Side-chain swaps in a nanobody designed against a bacterial PIN domain protein

An aspartate on a helix of the target, a bacterial PIN domain protein, stood out in the modelled binding site: an arginine, a lysine and an isoleucine of the starting nanobody all converged on it. All structures and changes in binding described here were computed, not measured.

Target sequence: MKVLVDTNIVLDLLTDRLPFSKAARKIFATAEQWKMDLFITASSVTDIFYIVRKHTDRKKAEEILVQLLDIVKIIEVTGKDIKKALTLDFNDFEDALQARCAKKRKLDFIITRNKKDFAKSSIKAISPDELLKKLA

Starting nanobody sequence: EVQLAESGGGLVEPGGSLRLSCAASGRTVDIIKMGWGRQAPGKQRELVATIIIGDVTTYVDSVKGRFTISRDNAKNTVYLQMNSLKPEDTAVYYCNALDRTSVGSKRESWGQGTQVTVSS

Predicted structure:
Amino acid sequence: MKVLVDTNIVLDLLTDRLPFSKAARKIFATAEQWKMDLFITASSVTDIFYIVRKHTDRKKAEEILVQLLDIVKIIEVTGKDIKKALTLDFNDFEDALQARCAKKRKLDFIITRNKKDFAKSSIKAISPDELLKKLA
Amino acid sequence: EVQLAESGGGLVEPGGSLRLSCAASGRTVDIIKMGWGRQAPGKQRELVATIIIGDVTTYVDSVKGRFTISRDNAKNTVYLQMNSLKPEDTAVYYCNALDRTSVGSKRESWGQGTQVTVSS
Repeated sequence: MKVLVDTNIVLDLLTDRLPFSKAARKIFATAEQWKMDLFITASSVTDIFYIVRKHTDRKKAEEILVQLLDIVKIIEVTGKDIKKALTLDFNDFEDALQARCAKKRKLDFIITRNKKDFAKSSIKAISPDELLKKLA
Repeated sequence: EVQLAESGGGLVEPGGSLRLSCAASGRTVDIIKMGWGRQAPGKQRELVATIIIGDVTTYVDSVKGRFTISRDNAKNTVYLQMNSLKPEDTAVYYCNALDRTSVGSKRESWGQGTQVTVSS
């Protein structure tokens, strides 16, 4: 199973956003056990770094990224991806870009707490709890 | 390179508890995963608990609900709280770390081990 993890799910884990961090930990535990492949976009990586650095410092944020990238795979973001994302009728450009990248890599699902934000995605969005039920 | 030092093993009755500690030293900034393995007499070593970024933990089924791995990043120390111990848990327990070398490959390190004996 190959899934795109919404930037917010990664931040739930890395910044311990209760109550959401519990489900995020379980998702990452199943990936660590090789039951699925987790993907994030290259643009998500920069967003994650920015937020984590604000919670810590630059050096610690870099260490956290090295560890994160051992667990998740990066989807490249090209100029073509950006242009295609702008043609999608999403309310949030970043969500459109994630949906575009998930389609490009033919992923099975997008994992997000905000399924409505991905209603127009051709790749189905499911919640963390829905994903965990599928893996049980 | 990473050096690992375990402590906290001993003799305990069935149903008892022990807390193992593992202090990591050396080049600890490159560690991506830590954990505990065990080797019972006549058996192969098995990983029983792991911890990675975000305090994501995994356990083998035989210890789920009884063992808890945790860490203190400030001390570069990983703990294994072992509750409801059974004779089957008797083994040498080894601290485990996975790190990345300067050329990007993964390197696994093991400590010297600490004996846990569960018997009446």

Residues were numbered sequentially along each chain, not by an antibody scheme. The aspartate, target D70, formed salt bridges with R100 and K106 in the binder's CDR3 loop and lay against I32 in CDR1. Also in CDR1, K33 paired with target E32. CDR2 laid I52, I53, V56 and T58 across a largely nonpolar helical surface that included target L13, L14, F28, A29 and I71. Each step applied one or more swaps to the running best, initially this nanobody.

Step 1. For the V56I, T101V and G104Y variant, predicted affinity declined sharply. Binder V56 had rested against target L13, R25, F28 and A29, while T101 and G104 in CDR3 had no lasting contact. The variant could not be placed reliably on the target. Isoleucine's extra carbon may have crowded a close fit, but its effect was not separable from the CDR3 swaps. The starting design was retained.

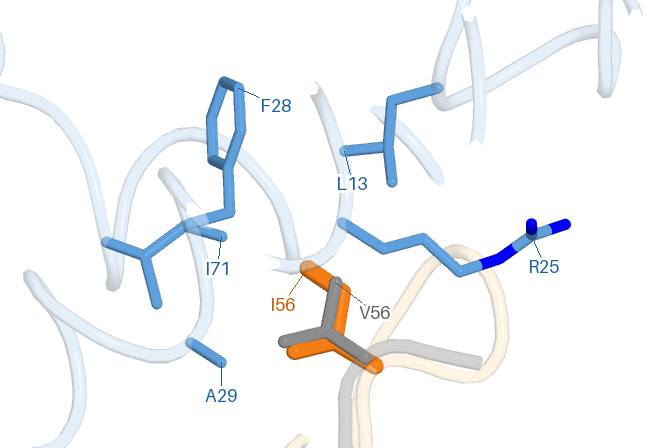
V56I beside target L13, R25, F28, A29 and I71, with the old side chain gray, the new one orange and target residues blue. Dashes in these pictures mark polar contacts in a single prediction; the text goes by what most predictions agree on, which may be fewer bonds.

Step 2. The K33Y variant was predicted to bind the target far worse. Binder K33 had formed a salt bridge with target E32, and with tyrosine in its place no dependable binding mode emerged. Tyrosine is neutral, bulky and less flexible, so the lost charge, the added ring or both probably caused the decline. Lysine was kept.

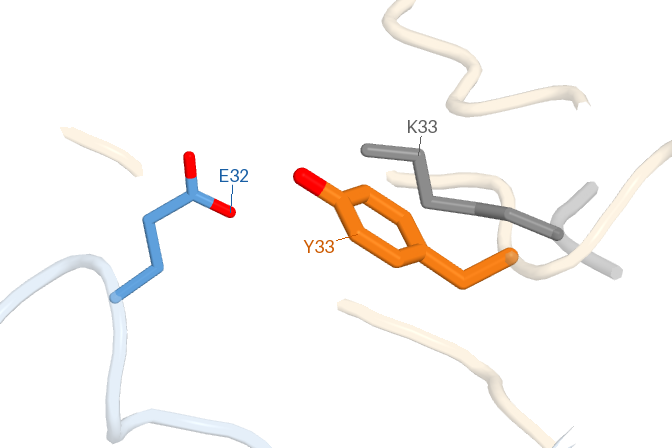
K33Y beside target E32.

Step 3. The V29H, G54L and D55T variant was computed to be a much weaker binder than the running best. V29 in CDR1 had leaned on target E63. In CDR2, the G54 backbone had hydrogen-bonded to target R25, which D55 only grazed. The variant's position on the target was uncertain. A leucine may not have fitted where the backbone came so close, although any of the swaps could have contributed. None was carried forward.

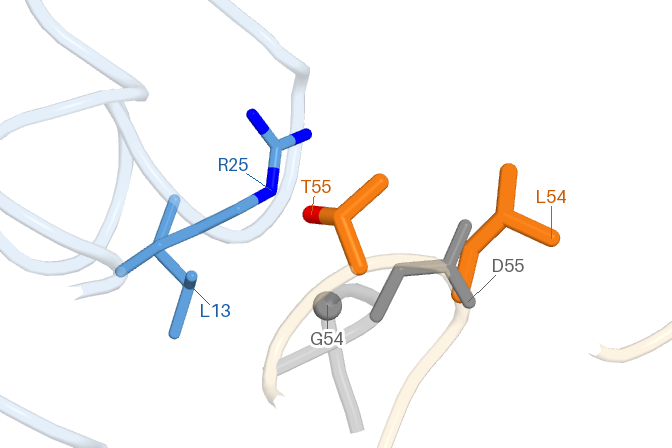
G54L and D55T near target L13 and R25, with the variant laid onto the earlier design's pose.

Step 4. I32Y left predicted binding to the target essentially unchanged. Isoleucine had contacted target D70, and the larger tyrosine reached Q67 as well. Binder I53 gained contact with target I71 and binder R100 settled against D70, but binder T58 lost contact with target E32 and the salt bridge from K106 disappeared. These gains and losses may have cancelled, and the swap was not adopted.

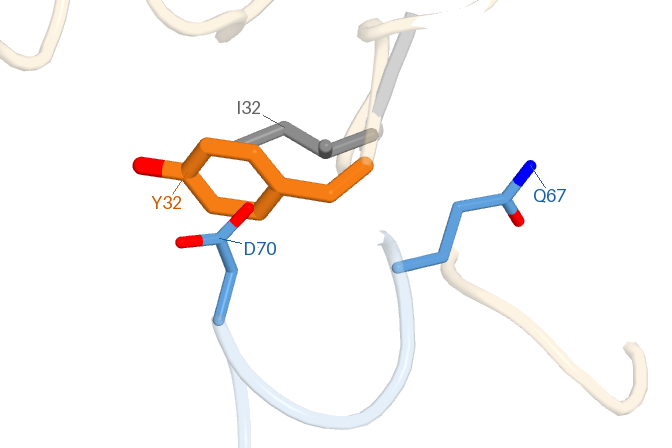
I32Y beside target Q67 and D70.

Step 5. I53L, L98G and K106R together made modelled binding far weaker. Binder I53 had nestled among target L14, I64 and Q67, binder K106 had paired with D70, and L98 in CDR3 had made no persistent contact. No well-defined complex was obtained. Leucine and arginine preserved hydrophobicity and charge but altered shape, while glycine could have loosened CDR3. The cause remained unresolved, and the swaps were dropped.

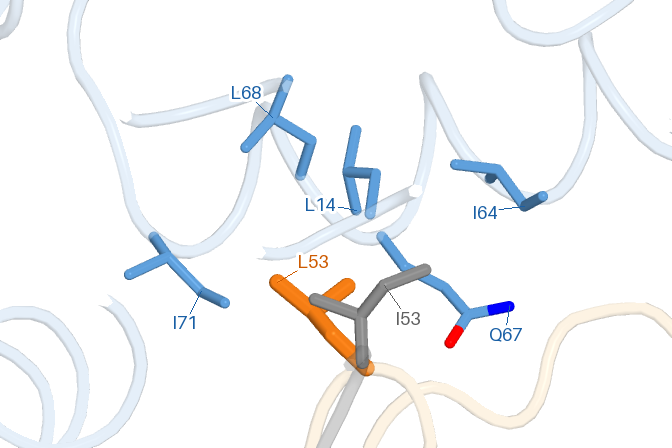
I53L among target L14, I64, Q67, L68 and I71, with the variant superimposed on the earlier design's pose.

Step 6. For the V29S, D30S and L98V variant, predicted affinity improved. Binder V29 had lain against target E63, which the smaller serine only brushed. Positions 30 and 98 had no stable contact before or after. Removing a nonpolar group and a negative charge from CDR1 may have suited the acidic surface nearby, but no new contact explained the gain and no swap could be credited alone. This variant became the running best.

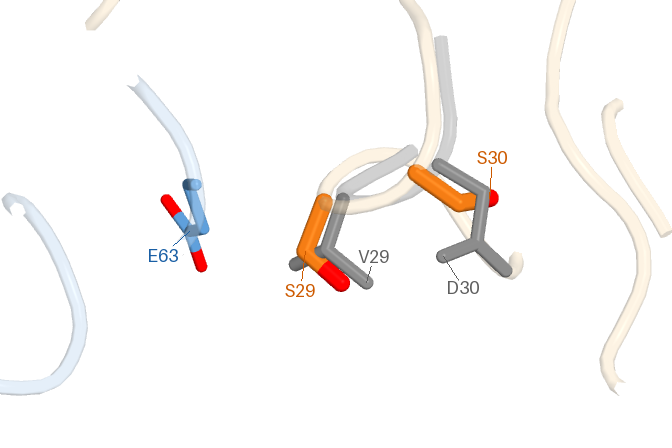
V29S and D30S near target E63.

Step 7. The S29N and I53F variant was expected to bind far worse. Binder S29 had only skimmed target E63, whereas I53 had fitted against L14, I64 and Q67. The variant found no convincing placement. Because position 53 was more closely engaged, a poor fit of the rigid phenyl ring seemed the likelier cause, though it was not isolated. Both swaps were discarded.

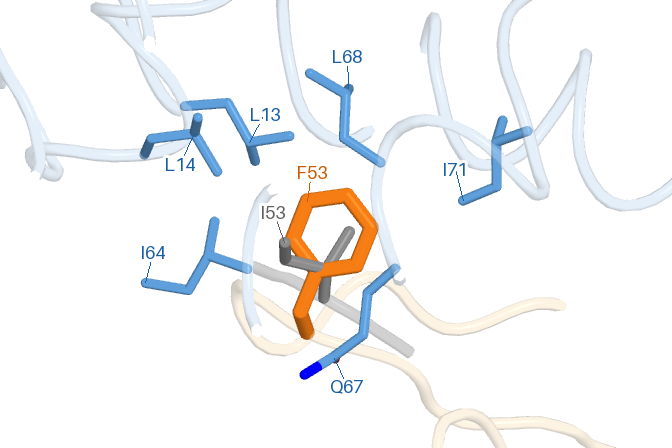
I53F among target L13, L14, I64, Q67, L68 and I71.

Step 8. The I31L variant was about level with the running best in computed binding. Either side chain at this CDR1 position made only glancing contact with target Q67, so moving the branch point probably altered little at the interface. Isoleucine stayed.

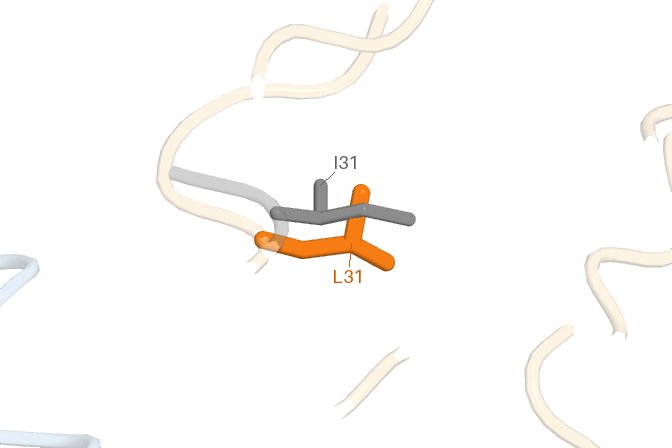
I31L, with no target residue close enough to be drawn.

Step 9. D55Y with R100Y greatly weakened predicted binding to the target. Binder D55 had been in marginal contact with target R25, and binder R100 had formed a salt bridge with D70. The new contacts could not be established with confidence. Each swap replaced a charge complementary to its target neighbor with a large neutral ring, so either electrostatics or crowding could have been responsible. Neither was retained.

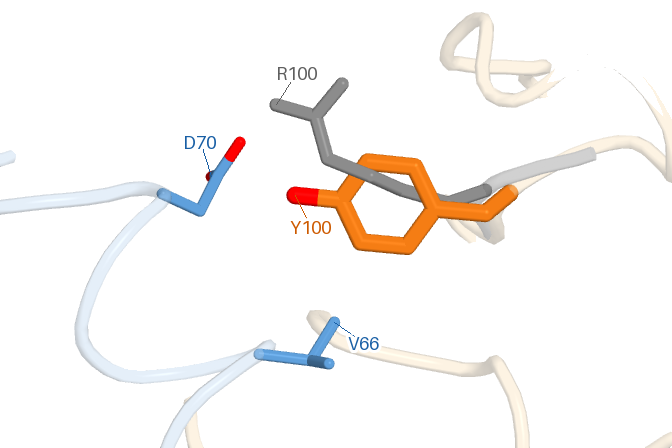
R100Y near target V66 and D70, with the variant laid onto the earlier design's pose.

Step 10. I53H with K106Y made computed binding much weaker. Binder I53 had sat against target L14, I64 and Q67, and binder K106 had bridged to D70; the variant had no reliable bound arrangement. A polar imidazole plausibly suited the mostly aliphatic patch poorly, and tyrosine could not supply lysine's charge. The design from step 6 remained the running best.

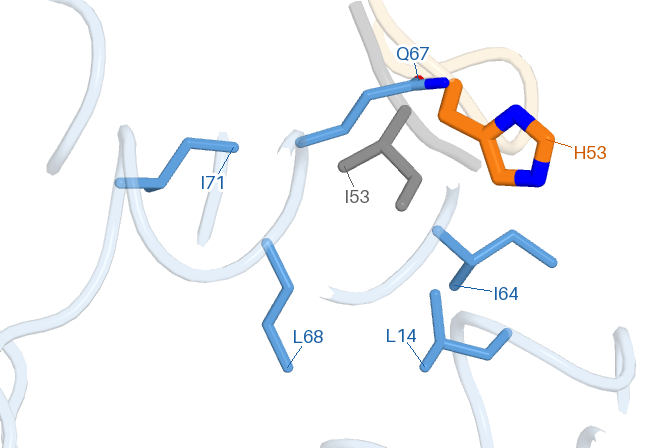
I53H among target L14, I64, Q67, L68 and I71, with the variant superimposed on the earlier design's pose.

Step 11. For the R100H variant, modelled affinity improved. Arginine's salt bridge with target D70 gave way to contact between the histidine and target V66. A compact ring against a nonpolar side chain may have been worth more than an ion pair, which carries the cost of ordering and partly desolvating a long charged residue. The lost charge at position 100 was therefore unlikely to explain step 9 by itself. R100H was carried forward.

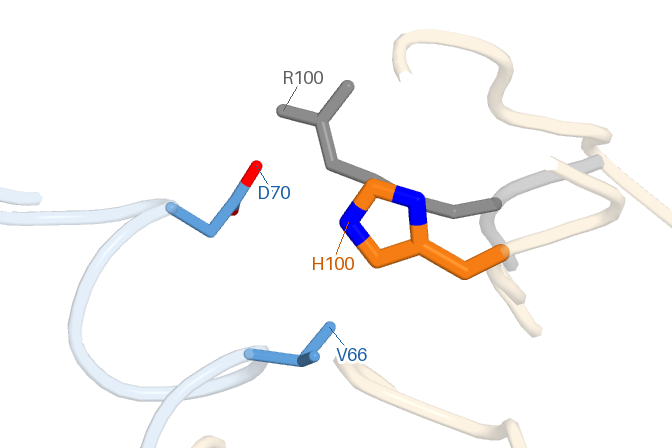
R100H beside target V66 and D70.

Step 12. The I53W, V56I and H100N variant was predicted to bind much worse. In the running best, I53 had contacted target L14, I64, Q67 and L68, V56 had met L13, R25, F28 and A29, and H100 had rested on V66. The variant could not be positioned with any certainty. Tryptophan's bulk was a plausible cause, but every swap disturbed an engaged side chain, and all were set aside.

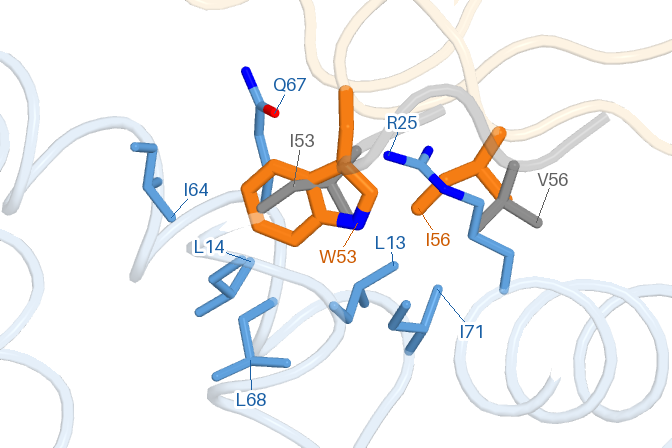
I53W and V56I among target L13, L14, R25, I64, Q67, L68 and I71.

Step 13. The I32L, T58S and H100R variant was a weaker predicted binder than the running best. Binder L32 kept isoleucine's contacts with target Q67 and D70 and added V66, while R100 left V66 and restored the salt bridge with D70. Binder T58 had pressed against target A29, E32 and Q33, but serine, lacking the methyl group, only grazed A29 and Q33. Binder I53 also lost target L68. Reversing step 11 probably contributed, perhaps along with looser CDR2 packing. The running best was unchanged.

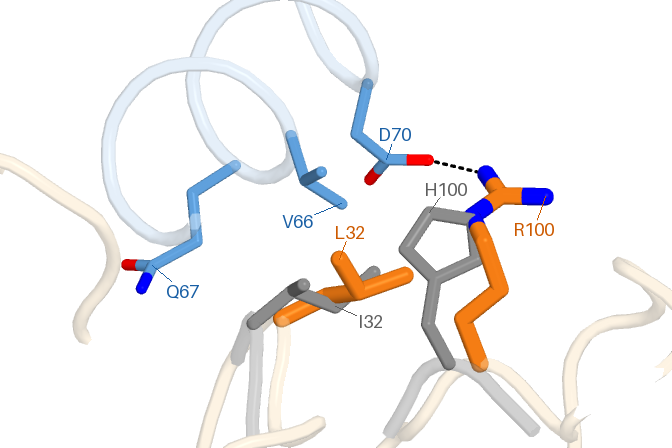
I32L and H100R beside target V66, Q67 and D70.

Step 14. S29G left modelled binding about where it was. Serine and glycine alike scarcely reached target E63, suggesting that the serine side chain added little to the interface. Serine was retained.

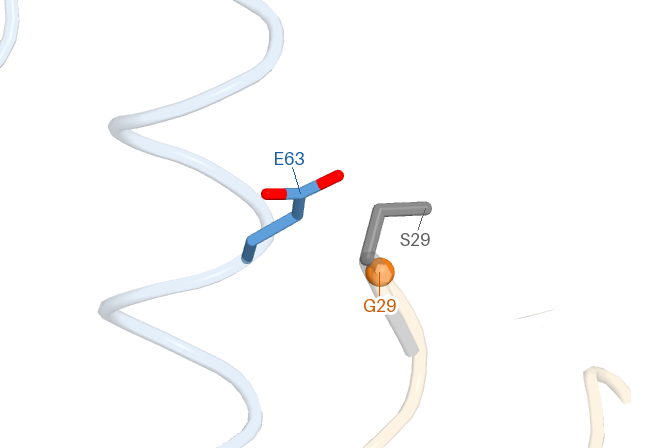
S29G near target E63.

Step 15. G54A with D99E made predicted binding stronger. By this stage binder G54 only brushed target L13 and R25, and alanine settled firmly against L13. The neighboring I53 gained target I71 and lost I64. Position 99 in CDR3 had no lasting contact as either acid. The added methyl may have filled a gap too small for the leucine of step 3, although a contribution from D99E could not be excluded. Both swaps entered the running best.

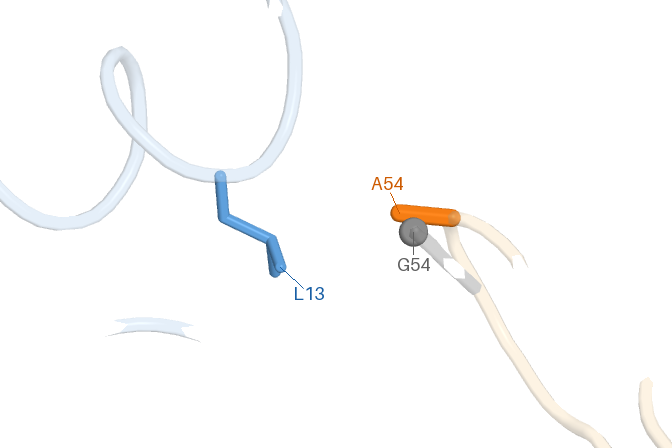
G54A beside target L13.

Step 16. For the D55N variant, computed affinity held steady. Binder D55 no longer had any consistent target contact, and asparagine touched target R25 only lightly. The negative charge here therefore appeared dispensable, but removing it brought no clear benefit, and aspartate stayed.

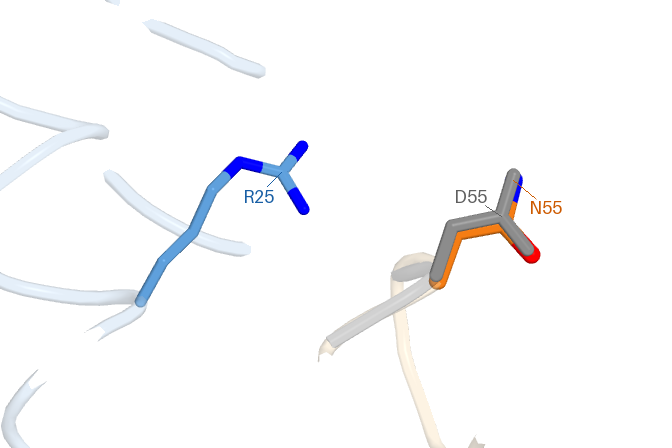
D55N near target R25.

Step 17. The T101V variant was predicted to bind the target better. Neither threonine nor valine at this CDR3 position engaged the target steadily, so the contacts did not explain the gain. Replacing a hydroxyl with a methyl may have influenced the loop's conformation next to H100. The result also suggested that the decline in step 1 arose from V56I, G104Y or the combination. The swap was kept.

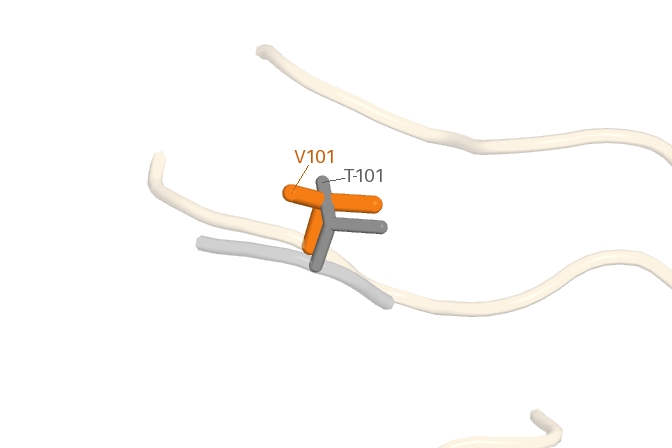
T101V, with no target residue close enough to be drawn.

The best design overall came from step 17 and carried V29S, D30S, G54A, L98V, D99E, R100H and T101V. Its predicted binding was far better than that of the starting nanobody, and its interface was modelled with confidence.

Final nanobody sequence: EVQLAESGGGLVEPGGSLRLSCAASGRTSSIIKMGWGRQAPGKQRELVATIIIADVTTYVDSVKGRFTISRDNAKNTVYLQMNSLKPEDTAVYYCNAVEHVSVGSKRESWGQGTQVTVSS

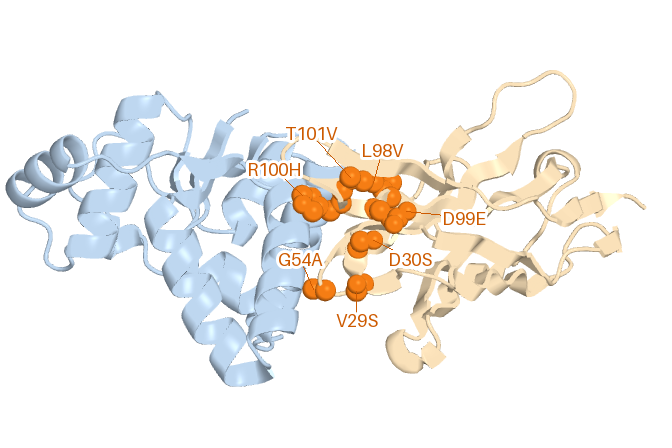
The whole final complex, with the target pale blue, the binder pale orange and the side chains that differ from the start as orange spheres.

Against this target, the predictions favored compact, mostly aliphatic CDR2 side chains on the helical surface. Binder I52 met target E32 and I71; I53 met L14, Q67, L68 and I71; A54 met L13; and V56 met R25, F28 and A29. Binder T58 covered target A29, E32 and Q33, and a backbone hydrogen bond linked binder Y59 to Q33. Around this core, the favored design kept lysines at 33 and 106 for salt bridges with target E32 and D70, and I32 against Q67 and D70, where tyrosine was also tolerated. In CDR3, histidine at 100, resting on target V66, was preferred to arginine, and valine at 101 to threonine. Modest swaps at the peripheral binder positions 29, 31 and 55 made little difference when tried alone.

The clearest change to avoid was replacing binder K33 with tyrosine. Every variant that altered I53, V56 or K106, or put leucine at 54, also had far weaker predicted binding, though always alongside other swaps. On balance, the predictions favored preserving the shape of the CDR2 core and the flanking lysines, adding as little as a methyl group at 54, and keeping large rings out of those positions.